Q: How does an antibody grip a surface that mixes greasy side chains, charged groups and exposed backbone? That is the problem posed by this site on the Trichinella retrovirus-related Pol polyprotein from transposon.

The target, possibly a single domain: MAAVYPLQRVGMDILGPLEKTPSGNRYVLVLTDYFTKWTAAFPLANMEASTVAKVLVEKYIAYFGAPDYLHSDQGRSFEASVVLEMCRLFGIKKT

The starting antibody Fv, numbered sequentially along each chain: VH: EVQLQQSGPVLVKPGASVKISCKASGYTFTSNNMHWVRQSNGKSLEWIGRINPSDGRTSYKHNFKDKASLTVDKSSSTAYMELHSLTSEDSAVYYCARHSSSYWGQGTTLTVSS VL: QAVVTQESALTTSPGETVTLTCRSSTGAVADRYVANWVQEKPDHLFTGLIAGTSIRYPGVPARFSGSLIGDKAALTITGAQTEDEAIYFCALLTAFHAVFGGGTKLTVL

Computed backbone of the complex, before any changes:
């Protein structure tokens, strides 16, 4: 979908399972900013929302900031679970 | 063992619509998106789109938005692609491919001929 | 949309190392994409080889490796074998779509 400024909409996708790396990772988190078209990729041990949220916060948000909207091919309930885990990591109360 | 079994070859006239099936087995159907790709002239591959089988969400390459419609039937673990308003330029082999895996269907040959 | 360019054909010999490349019209591949690689053998037999630019799918022989070389994605076959004669496609992926290259016909003789 269209975006008109950076970090308005970020899409995420997960590749895998792949050949297990020496560090124990079997998946790749792919993040694309819909406006800039920049794509970043990060290793993942599994596809759980808590794992994804931790990587997203530590490897992406820490450098670029939080997006307004997060979109995933994994569906709306997974999107919500990742957001809830991010709130937990930041100590943010969900209303 | 993971398998993607596609429907057989189709010969139709210009202007027709067809529906190609891709039956999945050997894994939980709703755990992975299904992609559709076509190969024209035995060479070039084009990504058509994808569908999330758990909720039916779709994404299409722009030039296929009005050409293809992707659906799933969860009860039969089958993905479908309907192609509309066919022309001879749509003659190709059409493949389903499970998201982020080495598994592709065997292909469905579509021939559009007057 | 990006135009994805691959060599149309390459020839190698058994035991040789050969590298296939994949270029995007939009600039450096790593800026906008991750690269996947797919092998097509006769009778429309498609098999995924590499995802996430550099990681093999389970069961893919170790002689296949993926990397970035400059602004391109690359597939390297170290010690090519006669059964590696095939067409190799790159797919440049974002989080929501893919664009394929035209494929490279690799001949091993």
């Amino acid at each position: 979908m269209a975006a008109v400024y950076p970090l308005q909409r970020v899409g995420m996708d997960i590749l895998g399972p792949l050949e297990k790396t020496p560090s124990g990772n079997r998946y790749v988190l792919v993040l694309t900013d819909y406006f800039t078209k920049w794509t970043a990729a990060f290793p993942l041990a599994n596809m759980e929302a808590s794992t994804v949220a931790k990587v997203l916060v530590e490897k992406y948000i820490a450098y670029f900031g939080a997006p307004d909207y997060l979109h995933s091919d994994q569906g709306r309930s997974f999107e919500a679970s990742v957001v809830l885990e991010m709130c937990r990591l930041f100590g943010i109360k969900k209303t | 063992e993971v398998q993607l079994q596609q429907s057989g070859p189709v010969l139709v006239k210009p202007g027709a619509s067809v529906k190609i099936s891709c039956k999945a087995s050997g894994y939980t159907f709703t755990s992975n998106n299904m992609h559709w790709v076509r190969q024209s002239n035995g060479k070039s591959l084009e990504w058509i789109g994808r569908i999330n089988p758990s909720d039916g969400r779709t994404s299409y390459k722009h030039n296929f938005k009005d050409k293809a419609s992707l659906t799933v039937d969860k009860s039969s673990s089958t993905a479908y692609m309907e192609l509309h308003s066919l022309t001879s330029e749509d003659s190709a082999v059409y493949y389903c491919a499970r998201h982020s895996s080495s598994y592709w269907g065997q292909g469905t040959t579509l021939t559009v001929s007057s | 949309q990006a135009v994805v360019t691959q060599e149309s054909a390459l020839t190698t010999s058994p035991g040789e190392t050969v590298t296939l490349t994949c270029r995007s019209s939009t600039g450096a591949v790593a800026d906008r994409y991750v690269a996947n690689w797919v092998q097509e053998k006769p009778d429309h037999l498609f098999t995924g080889l590499i995802a996430g630019t550099s990681i093999r799918y389970p069961g893919v022989p170790a002689r296949f490796s993926g990397s970035l070389i400059g602004d391109k994605a690359a597939l390297t076959i170290t010690g090519a074998q006669t059964e590696d004669e095939a067409i190799y496609f790159c797919a440049l992926l974002t989080a929501f779509h893919a664009v394929f290259g035209g494929g490279t016909k690799l001949t091993v003789l």

A: It needs nonpolar contact, plus partners for the polar groups it buries. All structures and binding outcomes here are computer predictions, not measurements.

Q: What happens with heavy-chain Asn52 to Gly and light-chain Arg32 to Phe?

A: The pair is predicted to strengthen binding and becomes the parent. Gly52 gives up a hydrogen bond to target Asp73's backbone. Phe32, like arginine, lies against target Lys37 and bonds through its backbone to Thr39. Removing a positive charge beside lysine may help, though neither edit is isolated.

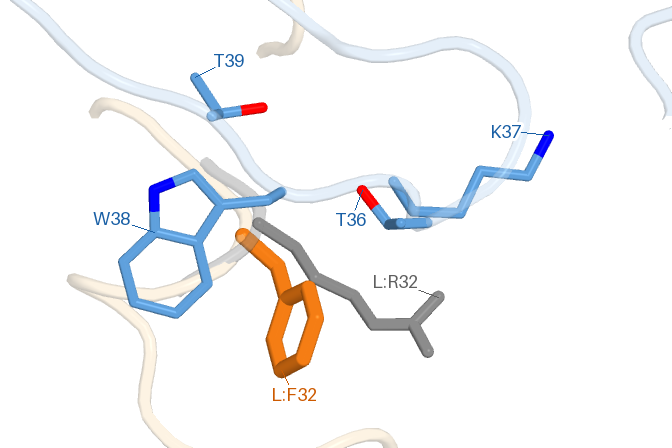
Light-chain Arg32 to Phe near target Lys37 and Thr39, with the old side chain gray, the new orange and the target blue. Only one of the repeated predictions is pictured each time, with dashes for its possible hydrogen bonds; a bond that most other predictions lack is treated as absent in the text.

Q: And heavy-chain Asp55 to Asn with light-chain Thr94 to Leu?

A: Predicted binding weakens sharply. Asn55 loosens aspartate's contact with target Gly75, while Leu94 meets target Thr32 as threonine does. These small shifts hardly explain the drop.

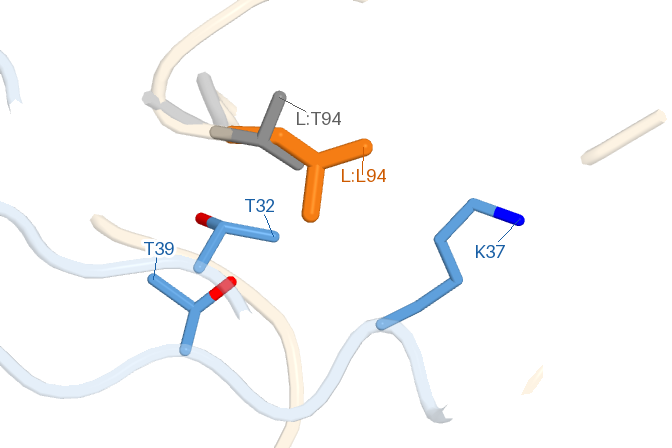
Light-chain Thr94 to Leu near target Thr32.

Q: What about heavy-chain Asp55 to Asn with light-chain Phe32 to Asn?

A: This mutant is predicted to weaken binding greatly. Asn55 bonds to target Asp73's backbone, but Asn32 loses the ring's contact with target Lys37, perhaps being too short and polar.

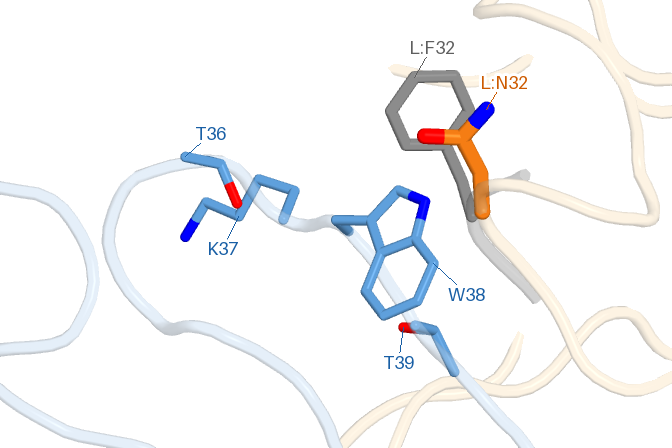
Light-chain Phe32 to Asn near target Lys37.

Q: Suppose light-chain Phe32 to Asn comes with light-chain Leu93 to Arg?

A: Binding is predicted to weaken. Leu93 only grazes the target, whereas Arg93 forms a salt bridge with its Asp13. Asn32 trades packing against target Lys37 for a bond to its backbone, possibly costing more than the bridge supplies.

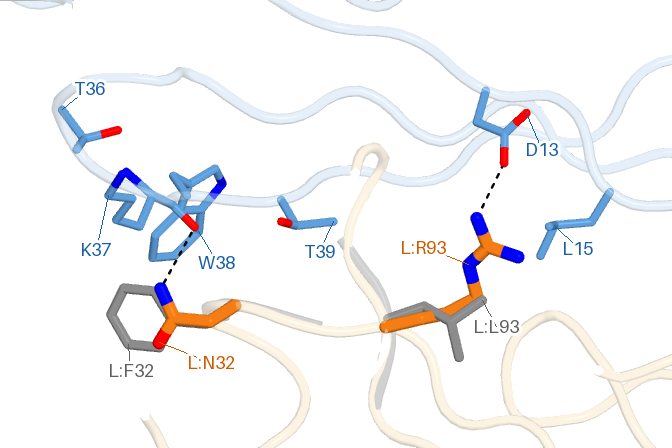
Light-chain Phe32 to Asn and Leu93 to Arg near target Lys37 and Asp13.

Q: How about heavy-chain Asp55 to Asn with light-chain Leu93 to Arg and Thr94 to Leu?

A: Together they are predicted to strengthen binding, making this the parent. Arg93 pairs with target Asp13, Leu94 stays against target Thr32, and Asn55 now bonds to the target backbone at Ser72, Asp73 and Gln74. Only Arg93 separates this from the second mutant, so it makes the difference in this combination, plausibly through charge pairing.

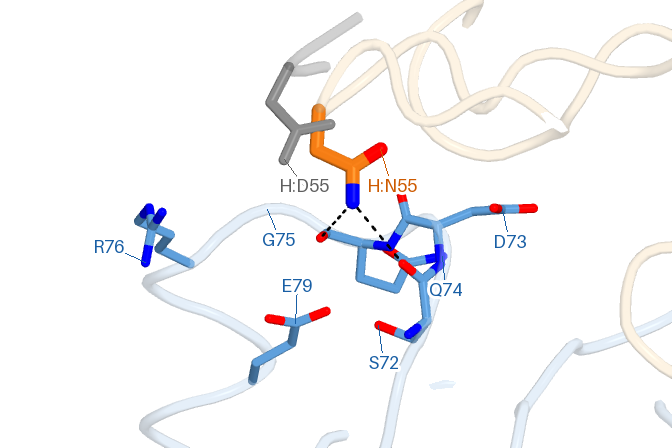
Heavy-chain Asp55 to Asn near target Ser72, Asp73 and Gln74.

Q: What do heavy-chain Ser31 to Asn and light-chain Gly52 to Ser do?

A: They are predicted to weaken binding. Asn31 loses serine's faint contacts, while Ser52 rests against target Val28, which glycine merely brushes. Heavy-chain Asn55 also loses its bond to target Ser72, which may contribute.

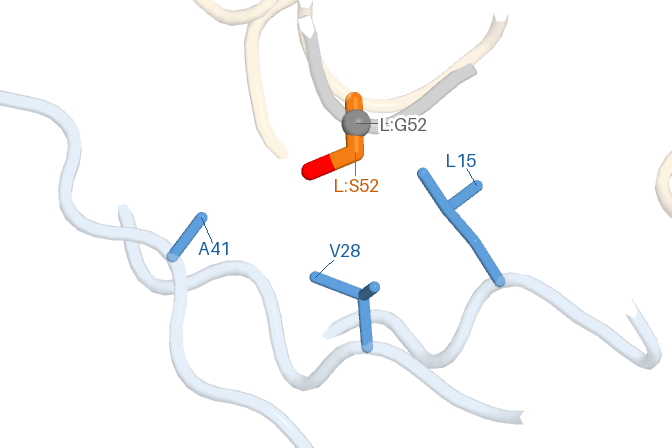
Light-chain Gly52 to Ser near target Val28.

Q: And light-chain Phe32 to Leu with Arg93 to Tyr?

A: Predicted binding is far weaker. No reliable complex emerges, so losing the ring against target Lys37 and Trp38 and the charge facing Asp13 is only a possible explanation.

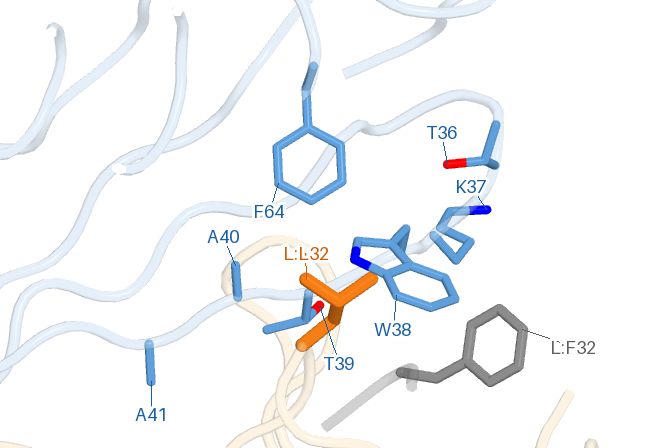
Light-chain Phe32 to Leu, laid onto the parent's pose, near target Lys37 and Trp38.

Q: What of heavy-chain His99 to Leu with light-chain Phe32 to Arg and Arg93 to Ile?

A: These are predicted to weaken binding. Leu99 cannot reproduce histidine's hydrogen bond to target Gly16's backbone, Ile93 loses the bridge to target Asp13, and Arg32 keeps target Lys37 but loses Trp38. Each could contribute.

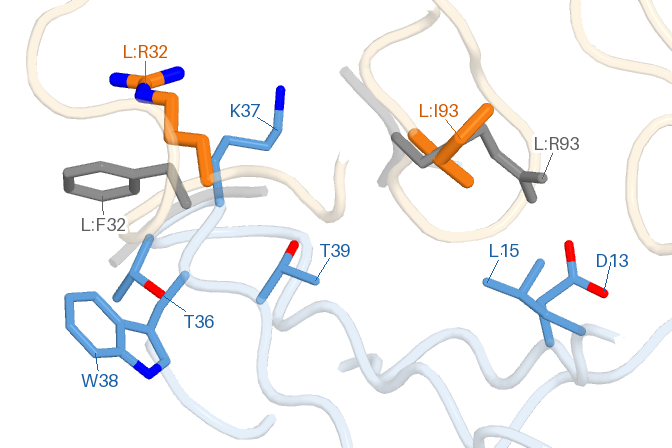
Light-chain Phe32 to Arg and Arg93 to Ile near target Trp38 and Asp13.

Q: Then heavy-chain Ser54 to Ala with light-chain Phe32 to Val and Arg93 to Leu?

A: A large weakening is predicted, and the antibody's placement is uncertain. In the parent, these positions meet target Gln74 and Gly75, Lys37 and Trp38, and Asp13, respectively. Smaller nonpolar side chains may be poor substitutes.

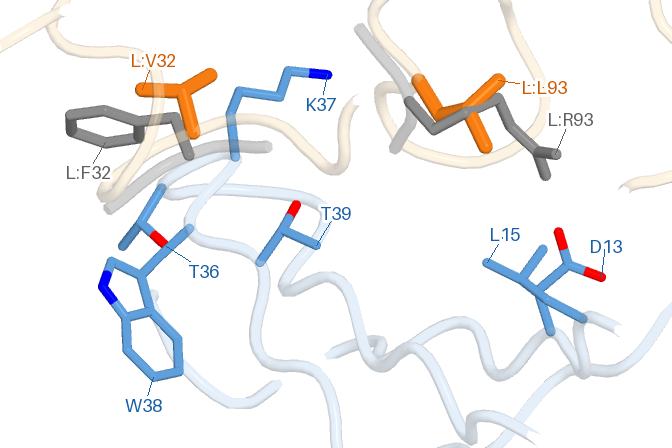
Light-chain Phe32 to Val and Arg93 to Leu with target Lys37 and Asp13.

Q: How do light-chain Tyr33 to Glu and Phe96 to Asn fare?

A: They are predicted to weaken binding severely, leaving no trustworthy structure. The parent's Tyr33 only skims the target, but Phe96 nestles among target Met1, Gly11, Tyr34, His71 and Ser72. Losing that ring is a plausible cause, though the new charge could also matter.

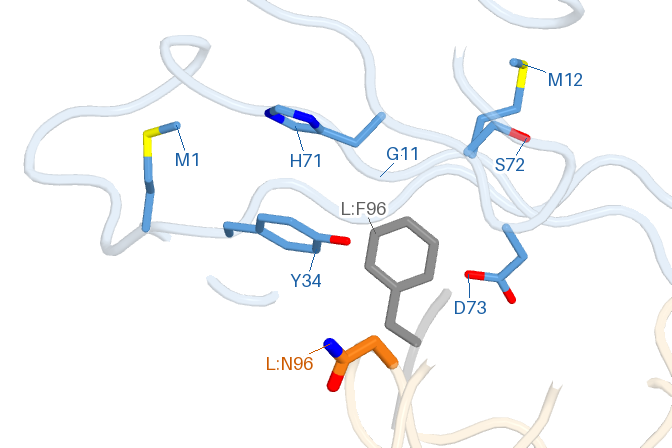
Light-chain Phe96 to Asn with target Met1, Tyr34 and His71.

Q: What about heavy-chain His99 to Asn with light-chain Ile55 to Met?

A: Binding is predicted to strengthen, and both edits enter the parent. Asn99 preserves the bond to target Gly16's backbone. Met55 keeps isoleucine's contact with target Leu18 and adds Thr21 and Arg26, suggesting that a longer, flexible side chain fits here.

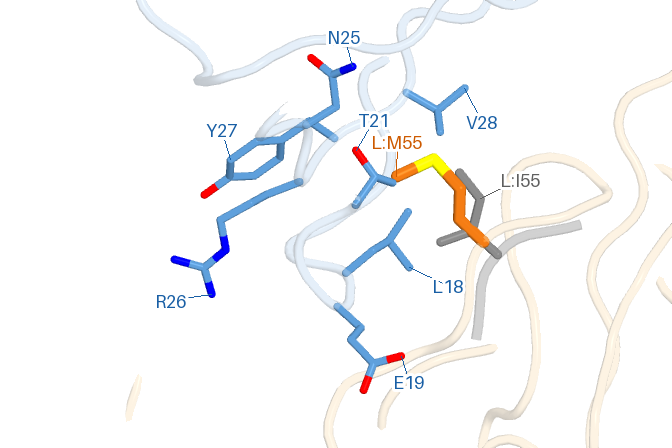
Light-chain Ile55 to Met near target Leu18, Thr21 and Arg26.

Q: And light-chain Arg56 to Asn with Leu94 to Phe?

A: This mutant is predicted to weaken binding greatly. Asn56 retains the backbone bond to target Glu19 but loses the salt bridge. Phe94 scarcely meets target Thr32, perhaps because its ring fits less well than leucine.

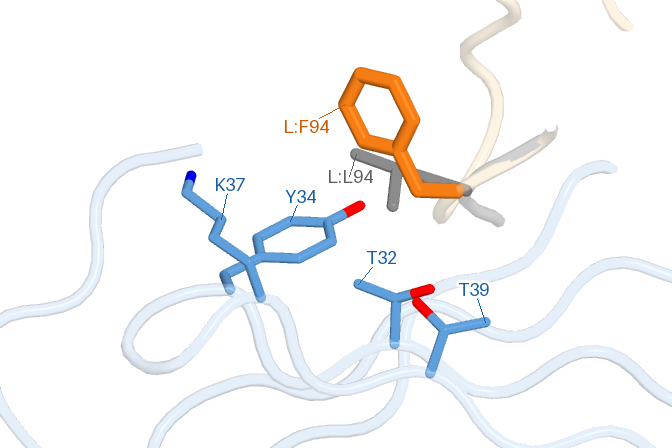
Light-chain Leu94 to Phe near target Thr32.

Q: What follows from heavy-chain Arg50 to Lys and Arg57 to Lys, plus light-chain Pro58 to Glu?

A: Predicted binding weakens steeply. Lys50 adds a salt bridge to target Asp13, Glu58 adds one to target Arg26, and Lys57 still bonds to target Ser72. However, proline's contact with target Leu18 disappears and heavy-chain Asn55 loosens its hold, losses that may outweigh the new charge pairs.

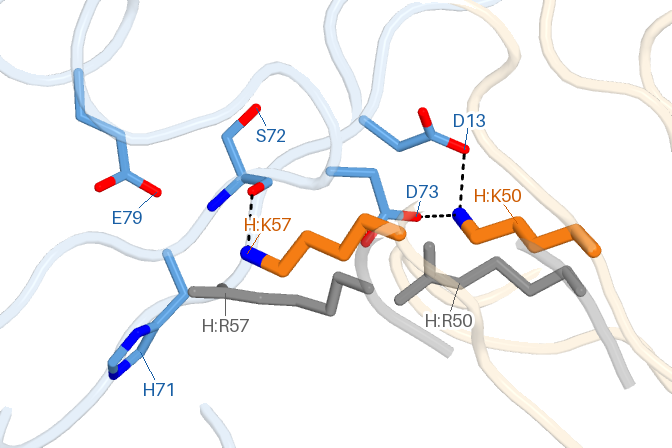
Heavy-chain Arg50 to Lys and Arg57 to Lys near target Asp13, Ser72 and Asp73.

Q: How about light-chain Phe32 to Tyr with Pro58 to Arg?

A: Predicted binding is essentially unchanged, so the parent stays. Tyr32 preserves phenylalanine's contacts. Arg58 exchanges target Leu18 for Glu19 and sits near the like charge of target Arg26. The edits could be neutral or offset each other.

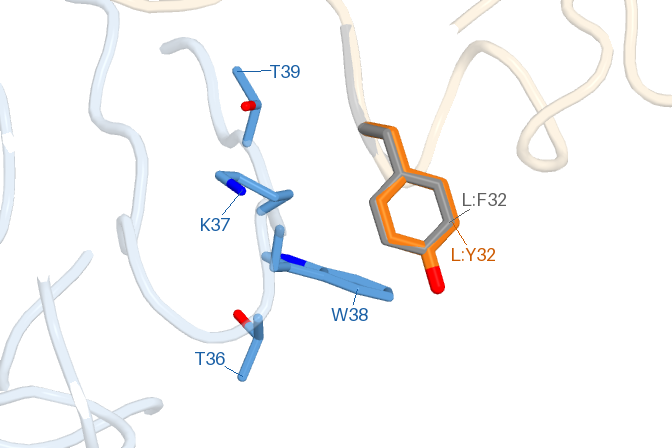
Light-chain Phe32 to Tyr near target Lys37 and Trp38.

Q: And heavy-chain Arg50 to Lys and Arg57 to Asn, with light-chain Gly52 to Tyr?

A: The combination is predicted to weaken binding sharply. Lys50 again adds a bridge to target Asp13, Asn57 keeps the bond to target Ser72, and Tyr52 spreads over target Val28, Ala41 and Pro43. Yet heavy-chain Asn33 and Asn55 lose hydrogen bonds, so the additions may disturb the wider fit.

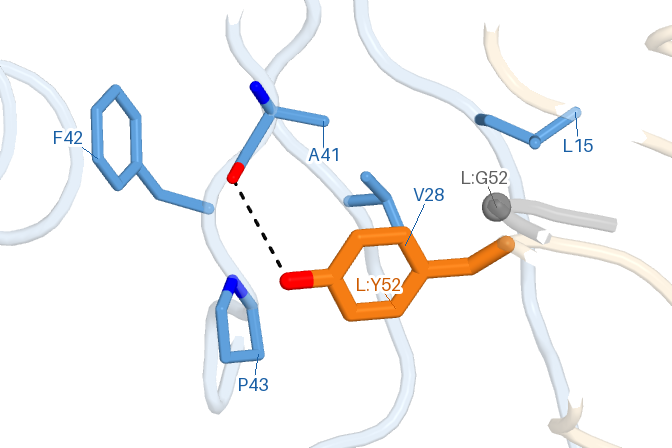
Light-chain Gly52 to Tyr near target Val28, Ala41 and Pro43.

Q: What about heavy-chain Gly52 to Asn with light-chain Phe32 to Arg and Leu94 to Thr?

A: These reversions are predicted to weaken binding greatly. Asn52 regains target Asp73's backbone and Thr94 still meets target Thr32, but Arg32 loses target Trp38. Heavy-chain Asn55 also loses contacts with target Ser72 and Asp73, perhaps because the two asparagines compete for space.

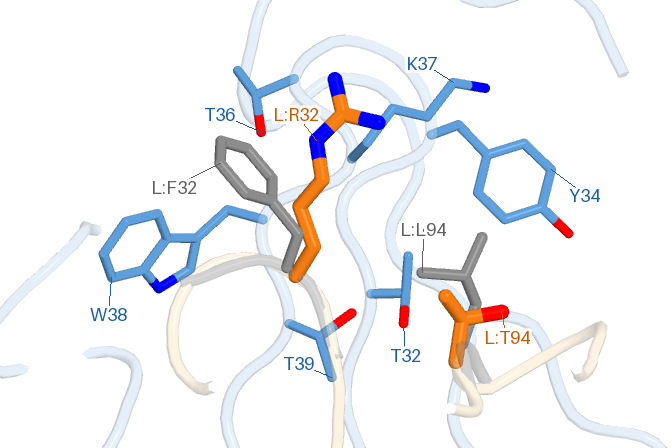
Light-chain Phe32 to Arg and Leu94 to Thr near target Trp38 and Thr32.

Q: Which design comes out best overall?

A: The one carrying heavy-chain Gly52, Asn55 and Asn99 with light-chain Phe32, Met55, Arg93 and Leu94. It is predicted to bind far more strongly than the start, with a confidently modelled interface.

Its sequence: VH: EVQLQQSGPVLVKPGASVKISCKASGYTFTSNNMHWVRQSNGKSLEWIGRIGPSNGRTSYKHNFKDKASLTVDKSSSTAYMELHSLTSEDSAVYYCARNSSSYWGQGTTLTVSS VL: QAVVTQESALTTSPGETVTLTCRSSTGAVADFYVANWVQEKPDHLFTGLIAGTSMRYPGVPARFSGSLIGDKAALTITGAQTEDEAIYFCALRLAFHAVFGGGTKLTVL

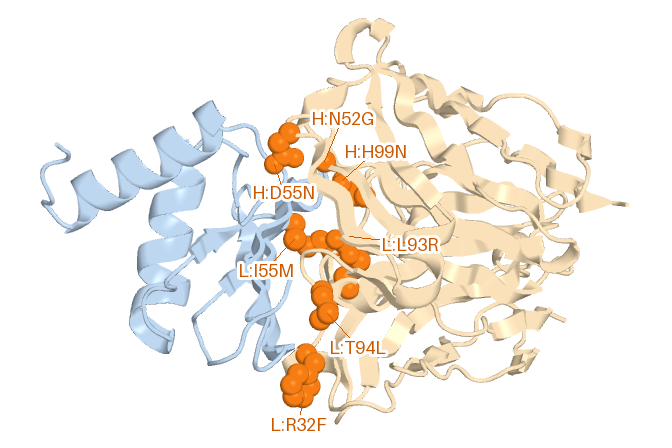
The final complex, with the target pale blue, the binder pale orange and side chains that differ from the start as orange spheres.

Q: So what does this target want from a binder?

A: The predictions favor positive partners for its acids: light-chain Arg93 for target Asp13, light-chain Arg56 for target Glu19 and heavy-chain Arg50 for target Asp73. Arg93 has the clearest support, while other preferences are inferred from grouped edits.

They also favor light-chain aromatics at 32, against target Lys37 and Trp38, and at 96, against target Tyr34. Nonpolar light-chain Met55 and Pro58 cover target Leu18, and light-chain Leu94 meets target Thr32. Exposed target backbone suits the amides of heavy-chain Asn99 and Asn55, though the Asn55 and Leu94 pair is favored only alongside Arg93.

The predictions argue against stripping those rings or charges, enlarging either chain's Gly52, or adding salt bridges at the expense of existing packing and backbone hydrogen bonds.